# An antibody Fv against dihydroneopterin aldolase

The starting design is an antibody Fv that sits across helices and adjoining loops of its target, dihydroneopterin aldolase from unclassified Nitrosomonadales.

Target sequence: MSNYIFLHGLQIKTKIGVPDFEREHYQNLHIDIDIELKKHSPFDSDDIDETLDYAQIEKIIVTIGDNHSYKLLESLGEEIVSTIKRQFAIKAIELKIAKNKILPSTDFVGVILKR

Starting design: VH: EVQLQESGPSLVKPSQTLSLTCSVTGDSNKGSARSWIRKFPGNKLEYMGYIKSADDAEYHPSLKSRISITRDTSKNQYYLQLNSVTTEDTATYYCASIVDGVWGAGTTVTVSS VL: DIVLTQSPATLSVTPGDSVSLSCRASQSVGSLLHWYQQKSHESPRLLIKYASSLASGIPSRFSGSGSGTDFTLSINSVETEDFGMYFCQQDKYDPFTFGGGTKLEIK

Predicted starting complex, target first:
Amino acid sequence: MSNYIFLHGLQIKTKIGVPDFEREHYQNLHIDIDIELKKHSPFDSDDIDETLDYAQIEKIIVTIGDNHSYKLLESLGEEIVSTIKRQFAIKAIELKIAKNKILPSTDFVGVILKR
Amino acid sequence: EVQLQESGPSLVKPSQTLSLTCSVTGDSNKGSARSWIRKFPGNKLEYMGYIKSADDAEYHPSLKSRISITRDTSKNQYYLQLNSVTTEDTATYYCASIVDGVWGAGTTVTVSS
Amino acid sequence: DIVLTQSPATLSVTPGDSVSLSCRASQSVGSLLHWYQQKSHESPRLLIKYASSLASGIPSRFSGSGSGTDFTLSINSVETEDFGMYFCQQDKYDPFTFGGGTKLEIK
């Protein structure tokens, strides 16, 4: 039995892509993250201090997005996931990173990391 | 504001166990990682390890056989135990919050007979 | 273990000078490189997180740059309160490691 915290619809601006021209300007990425909590009842106390701080999770993602030099979405995602897992007591993370309208017939193309 | 304070003995004999306590006030993000770091004479820093939950701790490989980091969430404290100390363990010991980047004031521990 | 090599070991400057401190990692740490300042008789103070993100309350004369293996901390127009030790630290790989430090001292 597990409770989750999530941030969905987070948009970040970052420089990413395999061709050099894709990294010459910022692109919008769409981030969804689901975080499985270790504690059974972090919500029983009605205390923000007993659960993950959503704002800190957002800040980590935005800051990494601004400061990396990765070409691949998987590499960026791995740094995000590993950073969050090292700083917080977390059972598991599912991270989805997507680019919008990169292909003519597709709305979103991206990666999903489960860790 | 998160505040961390180390407490424990300043003098420990060789072969004994060093035990330190970190008391945390002002920070109530109990799900974030807590760490121990030491500074040797000569300004070399060593990240000793960190704890995220009771059974989720990571230790420096050179210390792994003799280090233990534990926590008591109800007291908002966490602890360092370093077994079988030698004079090479003489250092200033800090507790720190990884997320906040905040360190305690430090406590100097001398290992001497 | 990731070795962080800081250079120079000592930097002697006059207040008002601009300086750069180097940190080189033995393998890529991505953006997971942080900078701390430690003045005499004080605990370390976080200056820069994630290579270039200025920590809360840190003056804008401090800046960080780099990614992967090569990182720089820059201080534009050094002030007298800036003298002390500067350390880089990585947390991409266990064990987390520190550089050997750069001492910034008055000329």

Residues are numbered sequentially along each chain. Every structure and every effect on binding here comes from a computational prediction, and none is measured.

The heavy chain gathers around the target stretch from Lys85 to Ala89, where heavy-chain Gly31 and Ala33 form backbone-to-backbone hydrogen bonds with target Ala89 and Gln87. The light chain covers target Thr63, Asn67 and Glu79 and also reaches Arg86 and Gln87. Each step makes several changes to the running best, so the role of any single change is an inference.

## The heavy chain at target Lys85 to Ala89

Step 1 makes heavy-chain p.Ser32Ala, p.Tyr50Arg and p.Lys52Tyr, and brings a large predicted loss. In the starting design, heavy-chain Ser32 rests on target Phe88 and heavy-chain Tyr50 grazes target Arg86. Heavy-chain Lys52 hydrogen-bonds to the backbone of target Lys85 while lying against Arg86, Phe88 and Ala89. The variant cannot be placed reliably, so its contacts are unknown. A rigid ring may be a poor substitute for the flexible, amine-tipped lysine.

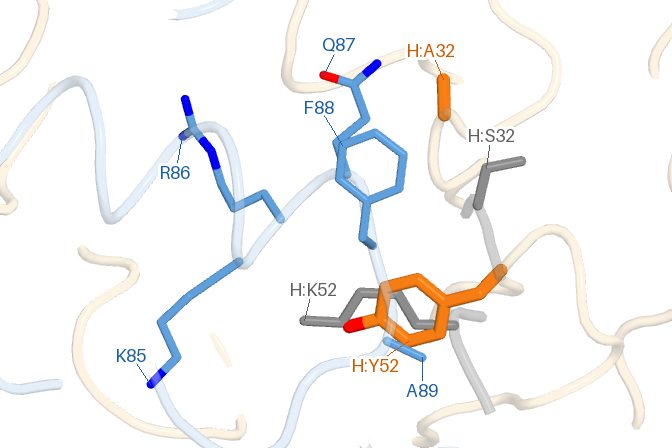
Heavy-chain p.Lys52Tyr and p.Ser32Ala beside target Lys85 to Ala89, with old side chains in gray, new ones in orange and target residues in blue. The close-ups each come from a single predicted structure, whose polar contacts are dashed; the text follows the consensus of the predictions, so the two can differ.

## Around target Lys38, Asp49 and Asn67

Step 2 combines heavy-chain p.Asp56Ser with light-chain p.Leu32Met and p.Ser52Lys, for a predicted loss. Neutral serine cannot keep the aspartate's salt bridge to target Lys38, which is one plausible cost. Methionine covers target Glu79 and Thr83 as leucine does. The new lysine leans on target Asn67 and bonds to its backbone, while light-chain Ser31 loses its contact with that residue.

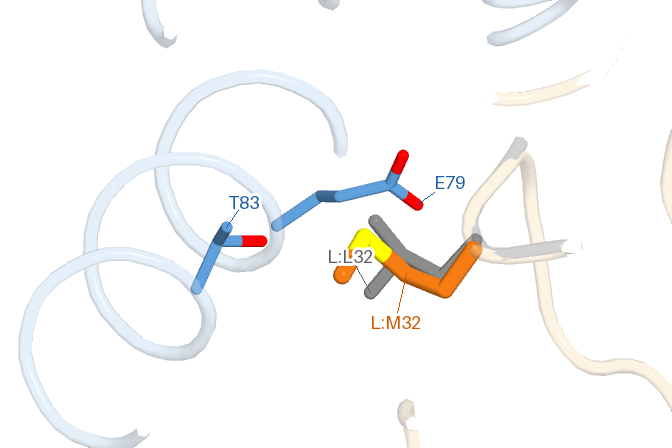
Light-chain p.Leu32Met with target Glu79 and Thr83.

In step 3, heavy-chain p.Ser28Phe and p.Lys30Ala leave the prediction about level. Both original residues only brush target Asp49. Alanine now settles against it, but phenylalanine finds no lasting partner, and a large hydrophobic ring offers little unless it is buried. Light-chain contacts from Ser31 to target Asn67 and from Lys92 to target Tyr70 also lapse.

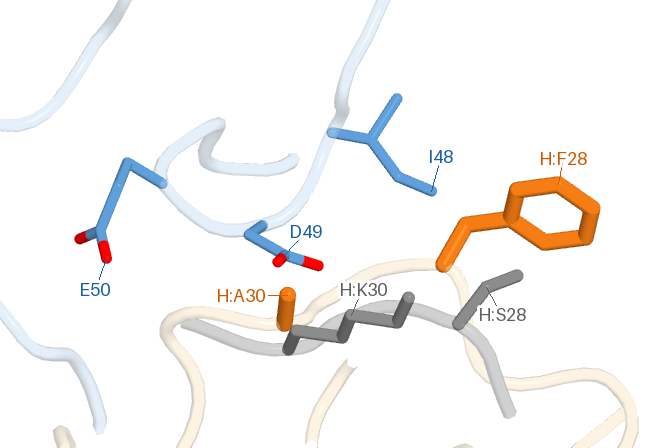
Heavy-chain p.Lys30Ala and p.Ser28Phe near target Ile48, Asp49 and Glu50.

Step 4 pairs heavy-chain p.Asp56Glu with light-chain p.Phe96Trp, with no clear predicted gain or loss. The Fv sits differently, yet the chemistry is conserved. Glutamate keeps the salt bridge to target Lys38 and reaches Ala89, while tryptophan takes over the aromatic contact with target Arg86. Charge and aromatic character may matter more here than exact size.

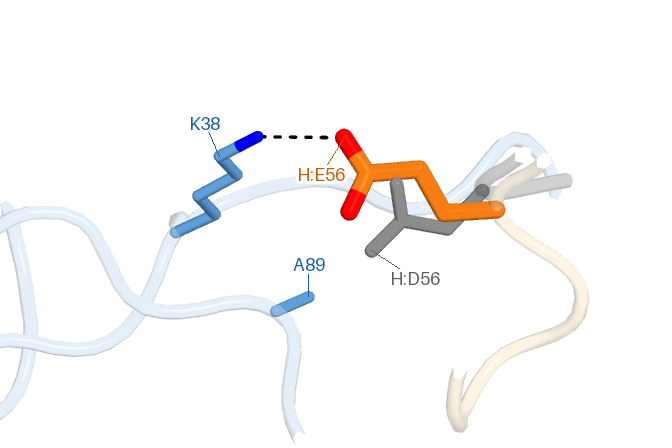
Heavy-chain p.Asp56Glu with target Lys38 and Ala89, the old binder overlaid on the new pose.

Light-chain p.Ser31Val and p.Ser52Arg make up step 5, and predicted binding is essentially unchanged. Valine lacks the hydroxyl that bonds to target Glu79, but retains the backbone bond to it and the contact with target Asn67. Arginine engages both the side chain and backbone of Asn67, more extensively than serine does. Added contacts do not necessarily make a better design.

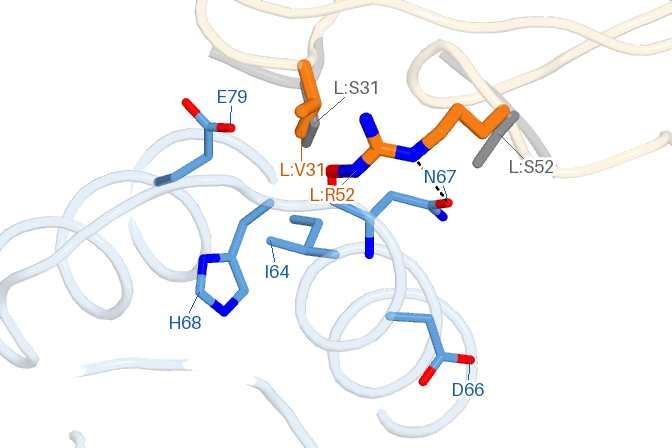
Light-chain p.Ser31Val and p.Ser52Arg among target Ile64, Asp66, Asn67, His68 and Glu79.

Step 6 tries light-chain p.Ser52Thr and p.Lys92Asn, and the prediction again holds steady. In a shifted pose, threonine bonds through its backbone to target Ser69, replacing the serine's bond to Asn67. Asparagine only skims target Arg86, giving up the lysine's hydrogen bonds to Arg86 and Tyr70. The contacts do not explain why this costs so little.

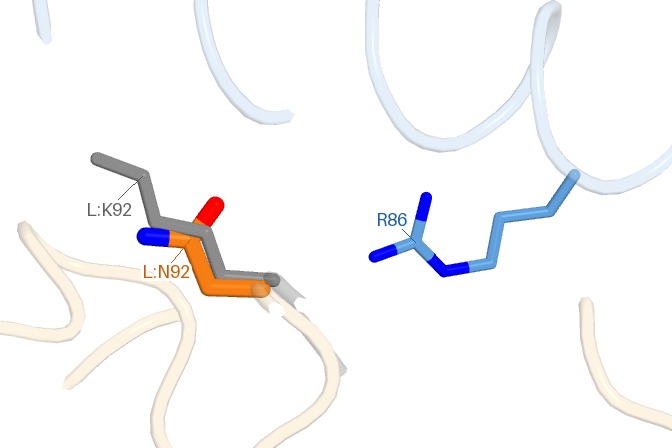
Light-chain p.Lys92Asn beside target Arg86, the old binder overlaid on the new pose.

## Where the chains meet at target Gln87

Step 7 introduces heavy-chain p.Ser28Asp and p.Val99Leu with light-chain p.Asp91Ser, and the result is a large predicted loss. Heavy-chain Val99 originally nestles against target Gln56, Gln87 and Phe88. Heavy-chain Ser28 has a marginal contact with target Asp49, as does light-chain Asp91 with target Arg86 and Gln87. No dependable pose emerges. Adding a negative charge near Asp49 or removing one near Arg86 could be unfavorable, but the causes cannot be separated.

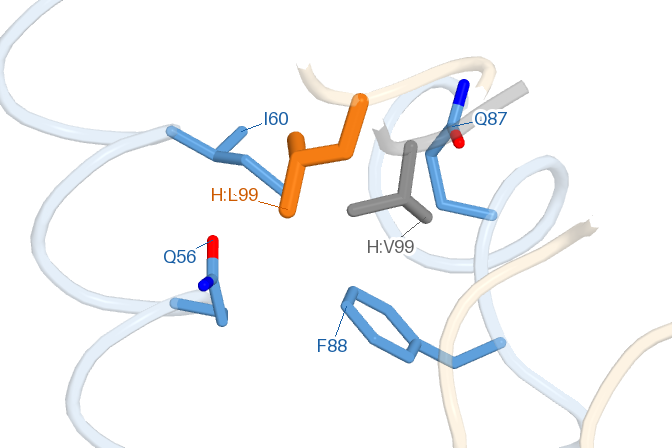
Heavy-chain p.Val99Leu with target Gln56, Ile60, Gln87 and Phe88.

In step 8, heavy-chain p.Asn29Ser and p.Val99Ala join light-chain p.Tyr50Lys, also giving a large predicted loss. The asparagine has only faint contacts to lose, whereas light-chain Tyr50 lies on target Thr63 and Ile64 and hydrogen-bonds to Gln87. The variant's placement is again uncertain. Exchanging that ring for a charged chain while shrinking the valine probably removes useful packing around target Gln87.

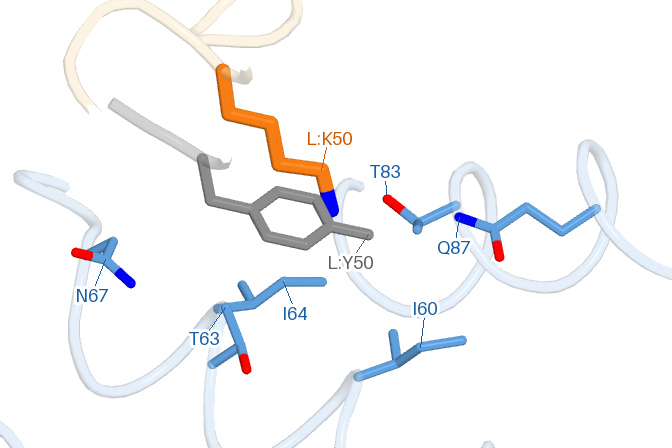
Light-chain p.Tyr50Lys with target Ile60, Thr63, Ile64, Asn67, Thr83 and Gln87.

## Heavy-chain CDR-H1 and the light-chain loops

Step 9, heavy-chain p.Asn29Arg with light-chain p.Leu32Ser, is predicted to be roughly neutral. Arginine makes no stable contact where asparagine brushes target Asp49, Thr51 and Asp53. Serine gives up the leucine's packing on target Glu79 and Thr83 and merely grazes Glu78, and light-chain Ser31 lets go of target Asn67 and Glu79. These lost contacts leave the level outcome unexplained. The starting design is still the running best.

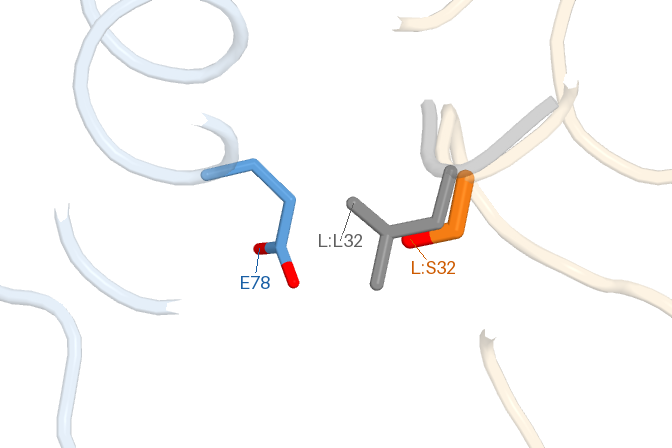
Light-chain p.Leu32Ser near target Glu78, the old binder overlaid on the new pose.

Step 10 makes heavy-chain p.Asn29Asp and light-chain p.Ser52Ala, and yields a predicted gain. Unlike the loosely engaged asparagine, aspartate sits against target Leu52 and Phe88 and hydrogen-bonds to the backbone of Asp53. A carboxylate is a good acceptor for a backbone amide, which may explain the fit. Alanine surrenders the serine's bond to target Asn67, but neighboring light-chain Ser53 supplies one instead. Both changes enter the running best.

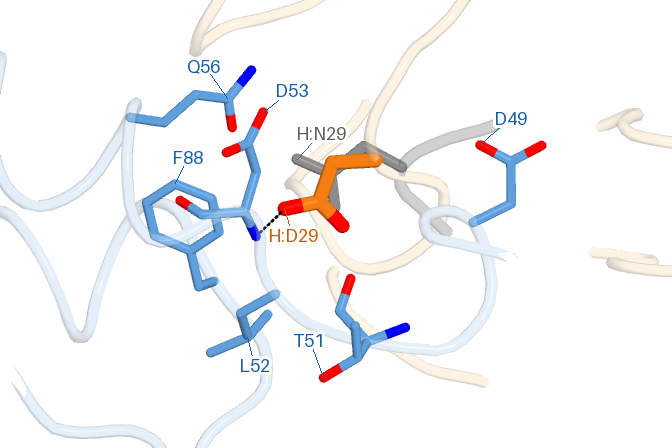
Heavy-chain p.Asn29Asp among target Asp49, Thr51, Leu52, Asp53, Gln56 and Phe88.

With heavy-chain p.Asp29Met and light-chain p.Lys92Ile, step 11 shows a predicted loss. Methionine drops the aspartate's contacts and scarcely reaches target Asp49. Isoleucine keeps the backbone bond to target Arg86 but loses the bond to Tyr70. Light-chain contacts with target Ile64 and Asn67 also fall away. New contacts, including a salt bridge from heavy-chain Arg71 to target Glu50, apparently do not compensate.

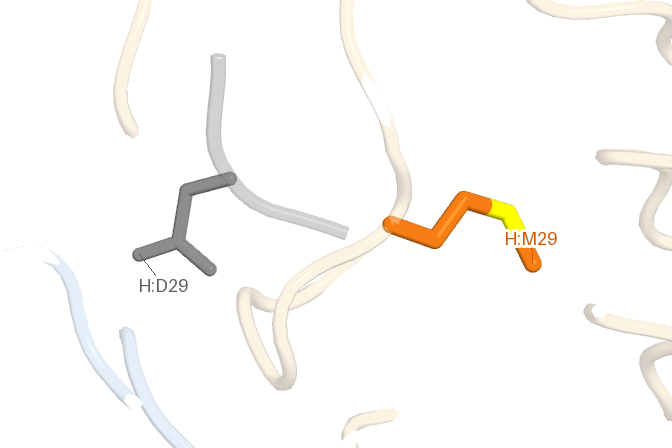
Heavy-chain p.Asp29Met, the old binder overlaid on the new pose, with no target residue near enough to draw.

Step 12 brings in heavy-chain p.Gly31Thr and light-chain p.Ser53Thr, for a predicted gain. Heavy-chain Thr31 preserves the backbone pairing with target Ala89 and adds packing on Thr51. Light-chain Thr53 preserves the hydrogen bond to target Asn67 and adds packing on Thr63. The likely lesson is that a little extra bulk helps when existing bonds survive. Both threonines are carried forward.

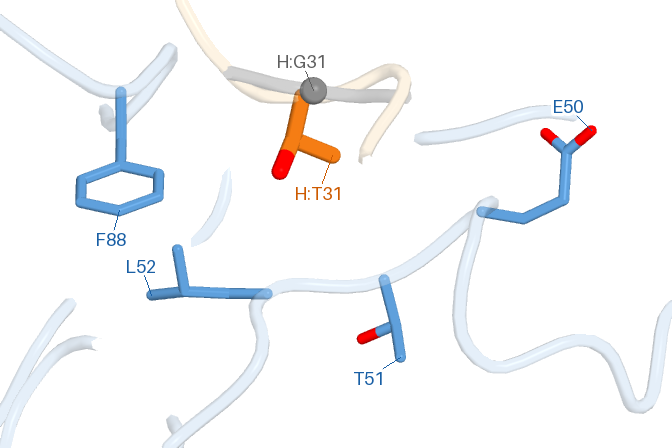
Heavy-chain p.Gly31Thr with target Glu50, Thr51, Leu52 and Phe88.

Step 13 combines heavy-chain p.Thr31Tyr and p.Ser32Ala with light-chain p.Ala52Ser, and a predicted loss follows. Tyrosine retains the threonine's contacts and spreads onto target Leu37, Leu52 and Ala89. Alanine still rests on target Phe88, the restored serine bonds to target Asn67, and nearby heavy-chain residues pick up contacts too. The richer interface does not account for the loss.

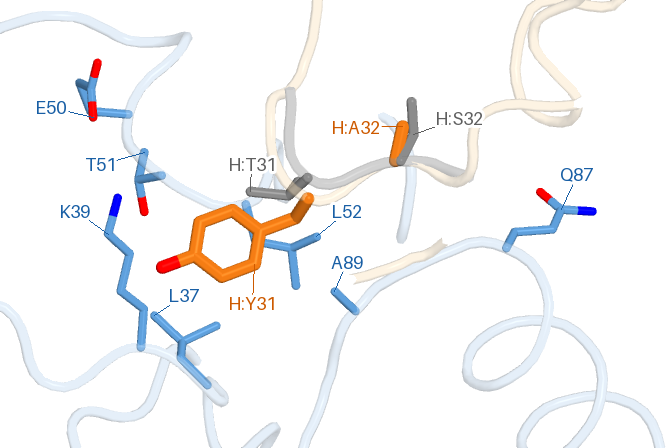
Heavy-chain p.Thr31Tyr and p.Ser32Ala among target residues including Leu37, Thr51, Leu52 and Ala89.

## Between target Glu79 and Phe88

In step 14, heavy-chain p.Val99Leu and light-chain p.Ser31Val and p.Leu32Ile produce a predicted gain. Heavy-chain Leu99 lies against target Gln56 and Phe88, whereas the valine in the running best touches Gln87 and Phe88. Light-chain Val31 sheds the side-chain bond to target Glu79 but keeps the backbone bond and the contact with Asn67. Light-chain Ile32 stays on target Glu79, which gains a salt bridge from light-chain Lys92.

Better nonpolar fit and this bridge may outweigh the contacts lost between heavy-chain Ser53 and target Lys38 and between light-chain Tyr50 and target Ile64. All three changes are kept. The same leucine features in step 7, so that loss probably depends on the residues accompanying it.

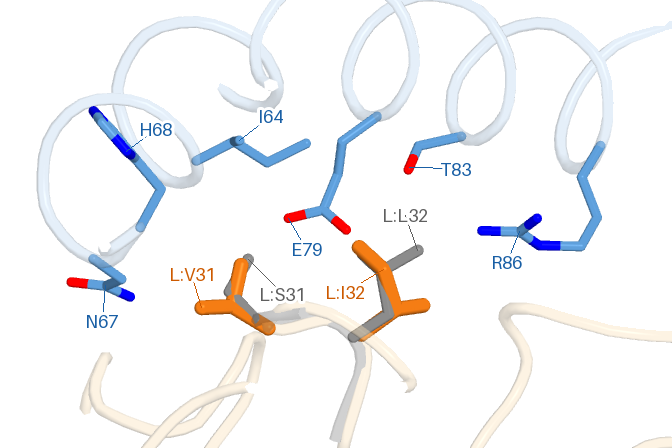
Light-chain p.Ser31Val and p.Leu32Ile with target Ile64, Asn67, His68, Glu79, Thr83 and Arg86.

Step 15 pairs heavy-chain p.Lys52Ile with light-chain p.Val31Ser, at a large predicted loss. Isoleucine still contacts target Phe88 and Ala89 and adds Arg86, but its side chain cannot bond to the backbone of Lys85. Serine regains its bond to target Glu79. Since that serine belongs to earlier running bests, suspicion falls on removing the lysine. Step 1 agrees, although neither step isolates it.

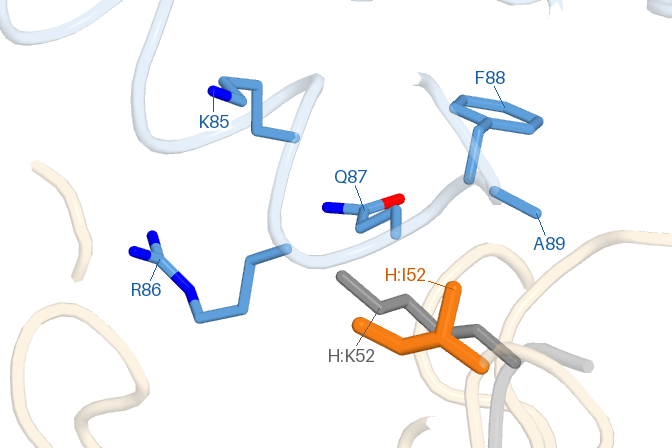
Heavy-chain p.Lys52Ile beside target Lys85 to Ala89.

Heavy-chain p.Ile98Gln and light-chain p.Val31Lys and p.Ile32His form step 16, which gives a large predicted loss. Glutamine hardly reaches target Gln87, where isoleucine packs. Lysine and histidine no longer hold target Asn67 and Glu79. Despite some new contacts, heavy-chain Thr31 loses its backbone pairing with target Ala89, and heavy-chain Leu99 leaves target Phe88. Together, these longer, polar side chains seem to disturb the seating of both chains.

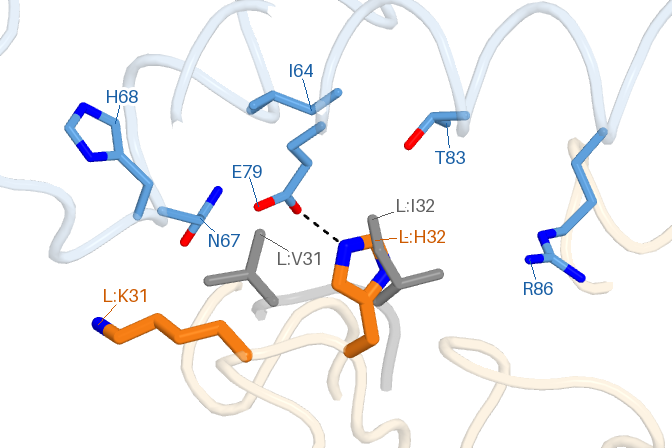
Light-chain p.Val31Lys and p.Ile32His with target Ile64, Asn67, His68, Glu79, Thr83 and Arg86.

Step 17 makes light-chain p.Val31Leu and p.Thr53Leu, and the predicted loss is large. The original valine and threonine both meet target Asn67, the threonine through a hydrogen bond. The variant has no trustworthy pose to inspect. Leucine reaches farther than either and has no hydroxyl, so crowding or a missing bond could be responsible.

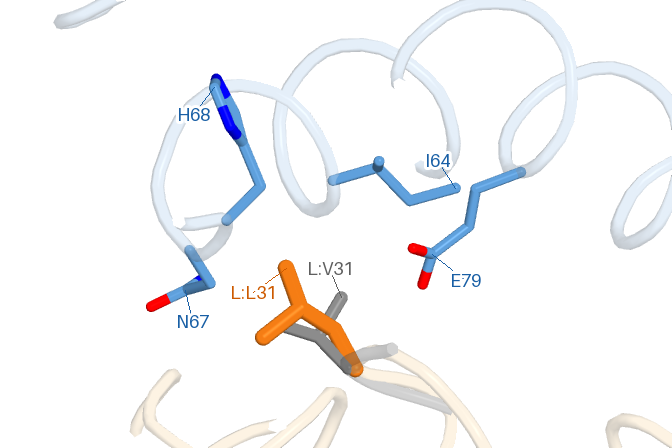
Light-chain p.Val31Leu near target Ile64, Asn67, His68 and Glu79.

## The interface as a whole

The best design overall comes from step 14 and represents a large predicted gain over the start, with a confidently modelled interface. It carries heavy-chain p.Asn29Asp, p.Gly31Thr and p.Val99Leu, and light-chain p.Ser31Val, p.Leu32Ile, p.Ser52Ala and p.Ser53Thr.

Final design: VH: EVQLQESGPSLVKPSQTLSLTCSVTGDSDKTSARSWIRKFPGNKLEYMGYIKSADDAEYHPSLKSRISITRDTSKNQYYLQLNSVTTEDTATYYCASILDGVWGAGTTVTVSS VL: DIVLTQSPATLSVTPGDSVSLSCRASQSVGVILHWYQQKSHESPRLLIKYAATLASGIPSRFSGSGSGTDFTLSINSVETEDFGMYFCQQDKYDPFTFGGGTKLEIK

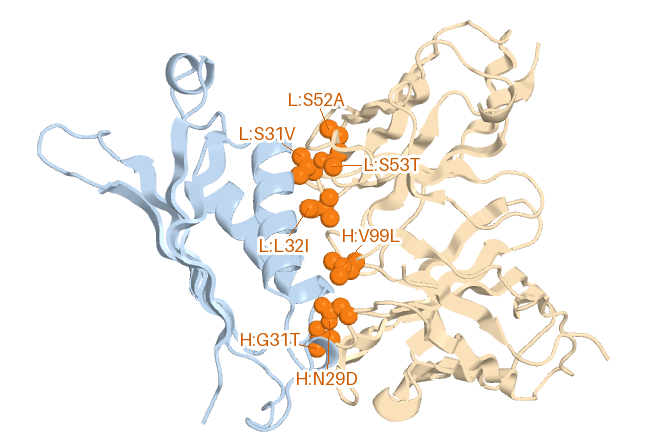
The whole final complex, with the target in pale blue, the binder in pale orange and side chains that differ from the start as orange spheres.

The predictions favor a binder that holds target Lys85 to Ala89 by both backbone and side chains. Heavy-chain Thr31 and Ala33 pair with that backbone, heavy-chain Lys52 donates a hydrogen bond to it, and aliphatic heavy-chain Ile98 and Leu99 cover target Gln87 and Phe88. An acid at heavy-chain position 56 suits target Lys38, and an aromatic ring at light-chain position 96 suits target Arg86. Heavy-chain Asp29 accompanies a predicted gain, though its contacts do not persist in the final model.

On the light chain, the favored pattern is compact, beta-branched Val31, Ile32 and Thr53 against target Thr63, Asn67 and Glu79. Light-chain Tyr50 provides packing and a bond to target Gln87, and light-chain Lys92 complements the charge of target Glu79. A small alanine is enough at light-chain position 52.

The predictions argue against replacing heavy-chain Lys52 or light-chain Tyr50, removing the acid opposite target Lys38, making heavy-chain position 98 polar, or putting longer side chains at light-chain positions 31, 32 and 53, though each warning rests on combined changes. Overall, they favor modest additions of packing that leave the hydrogen bonds to the target's backbone intact.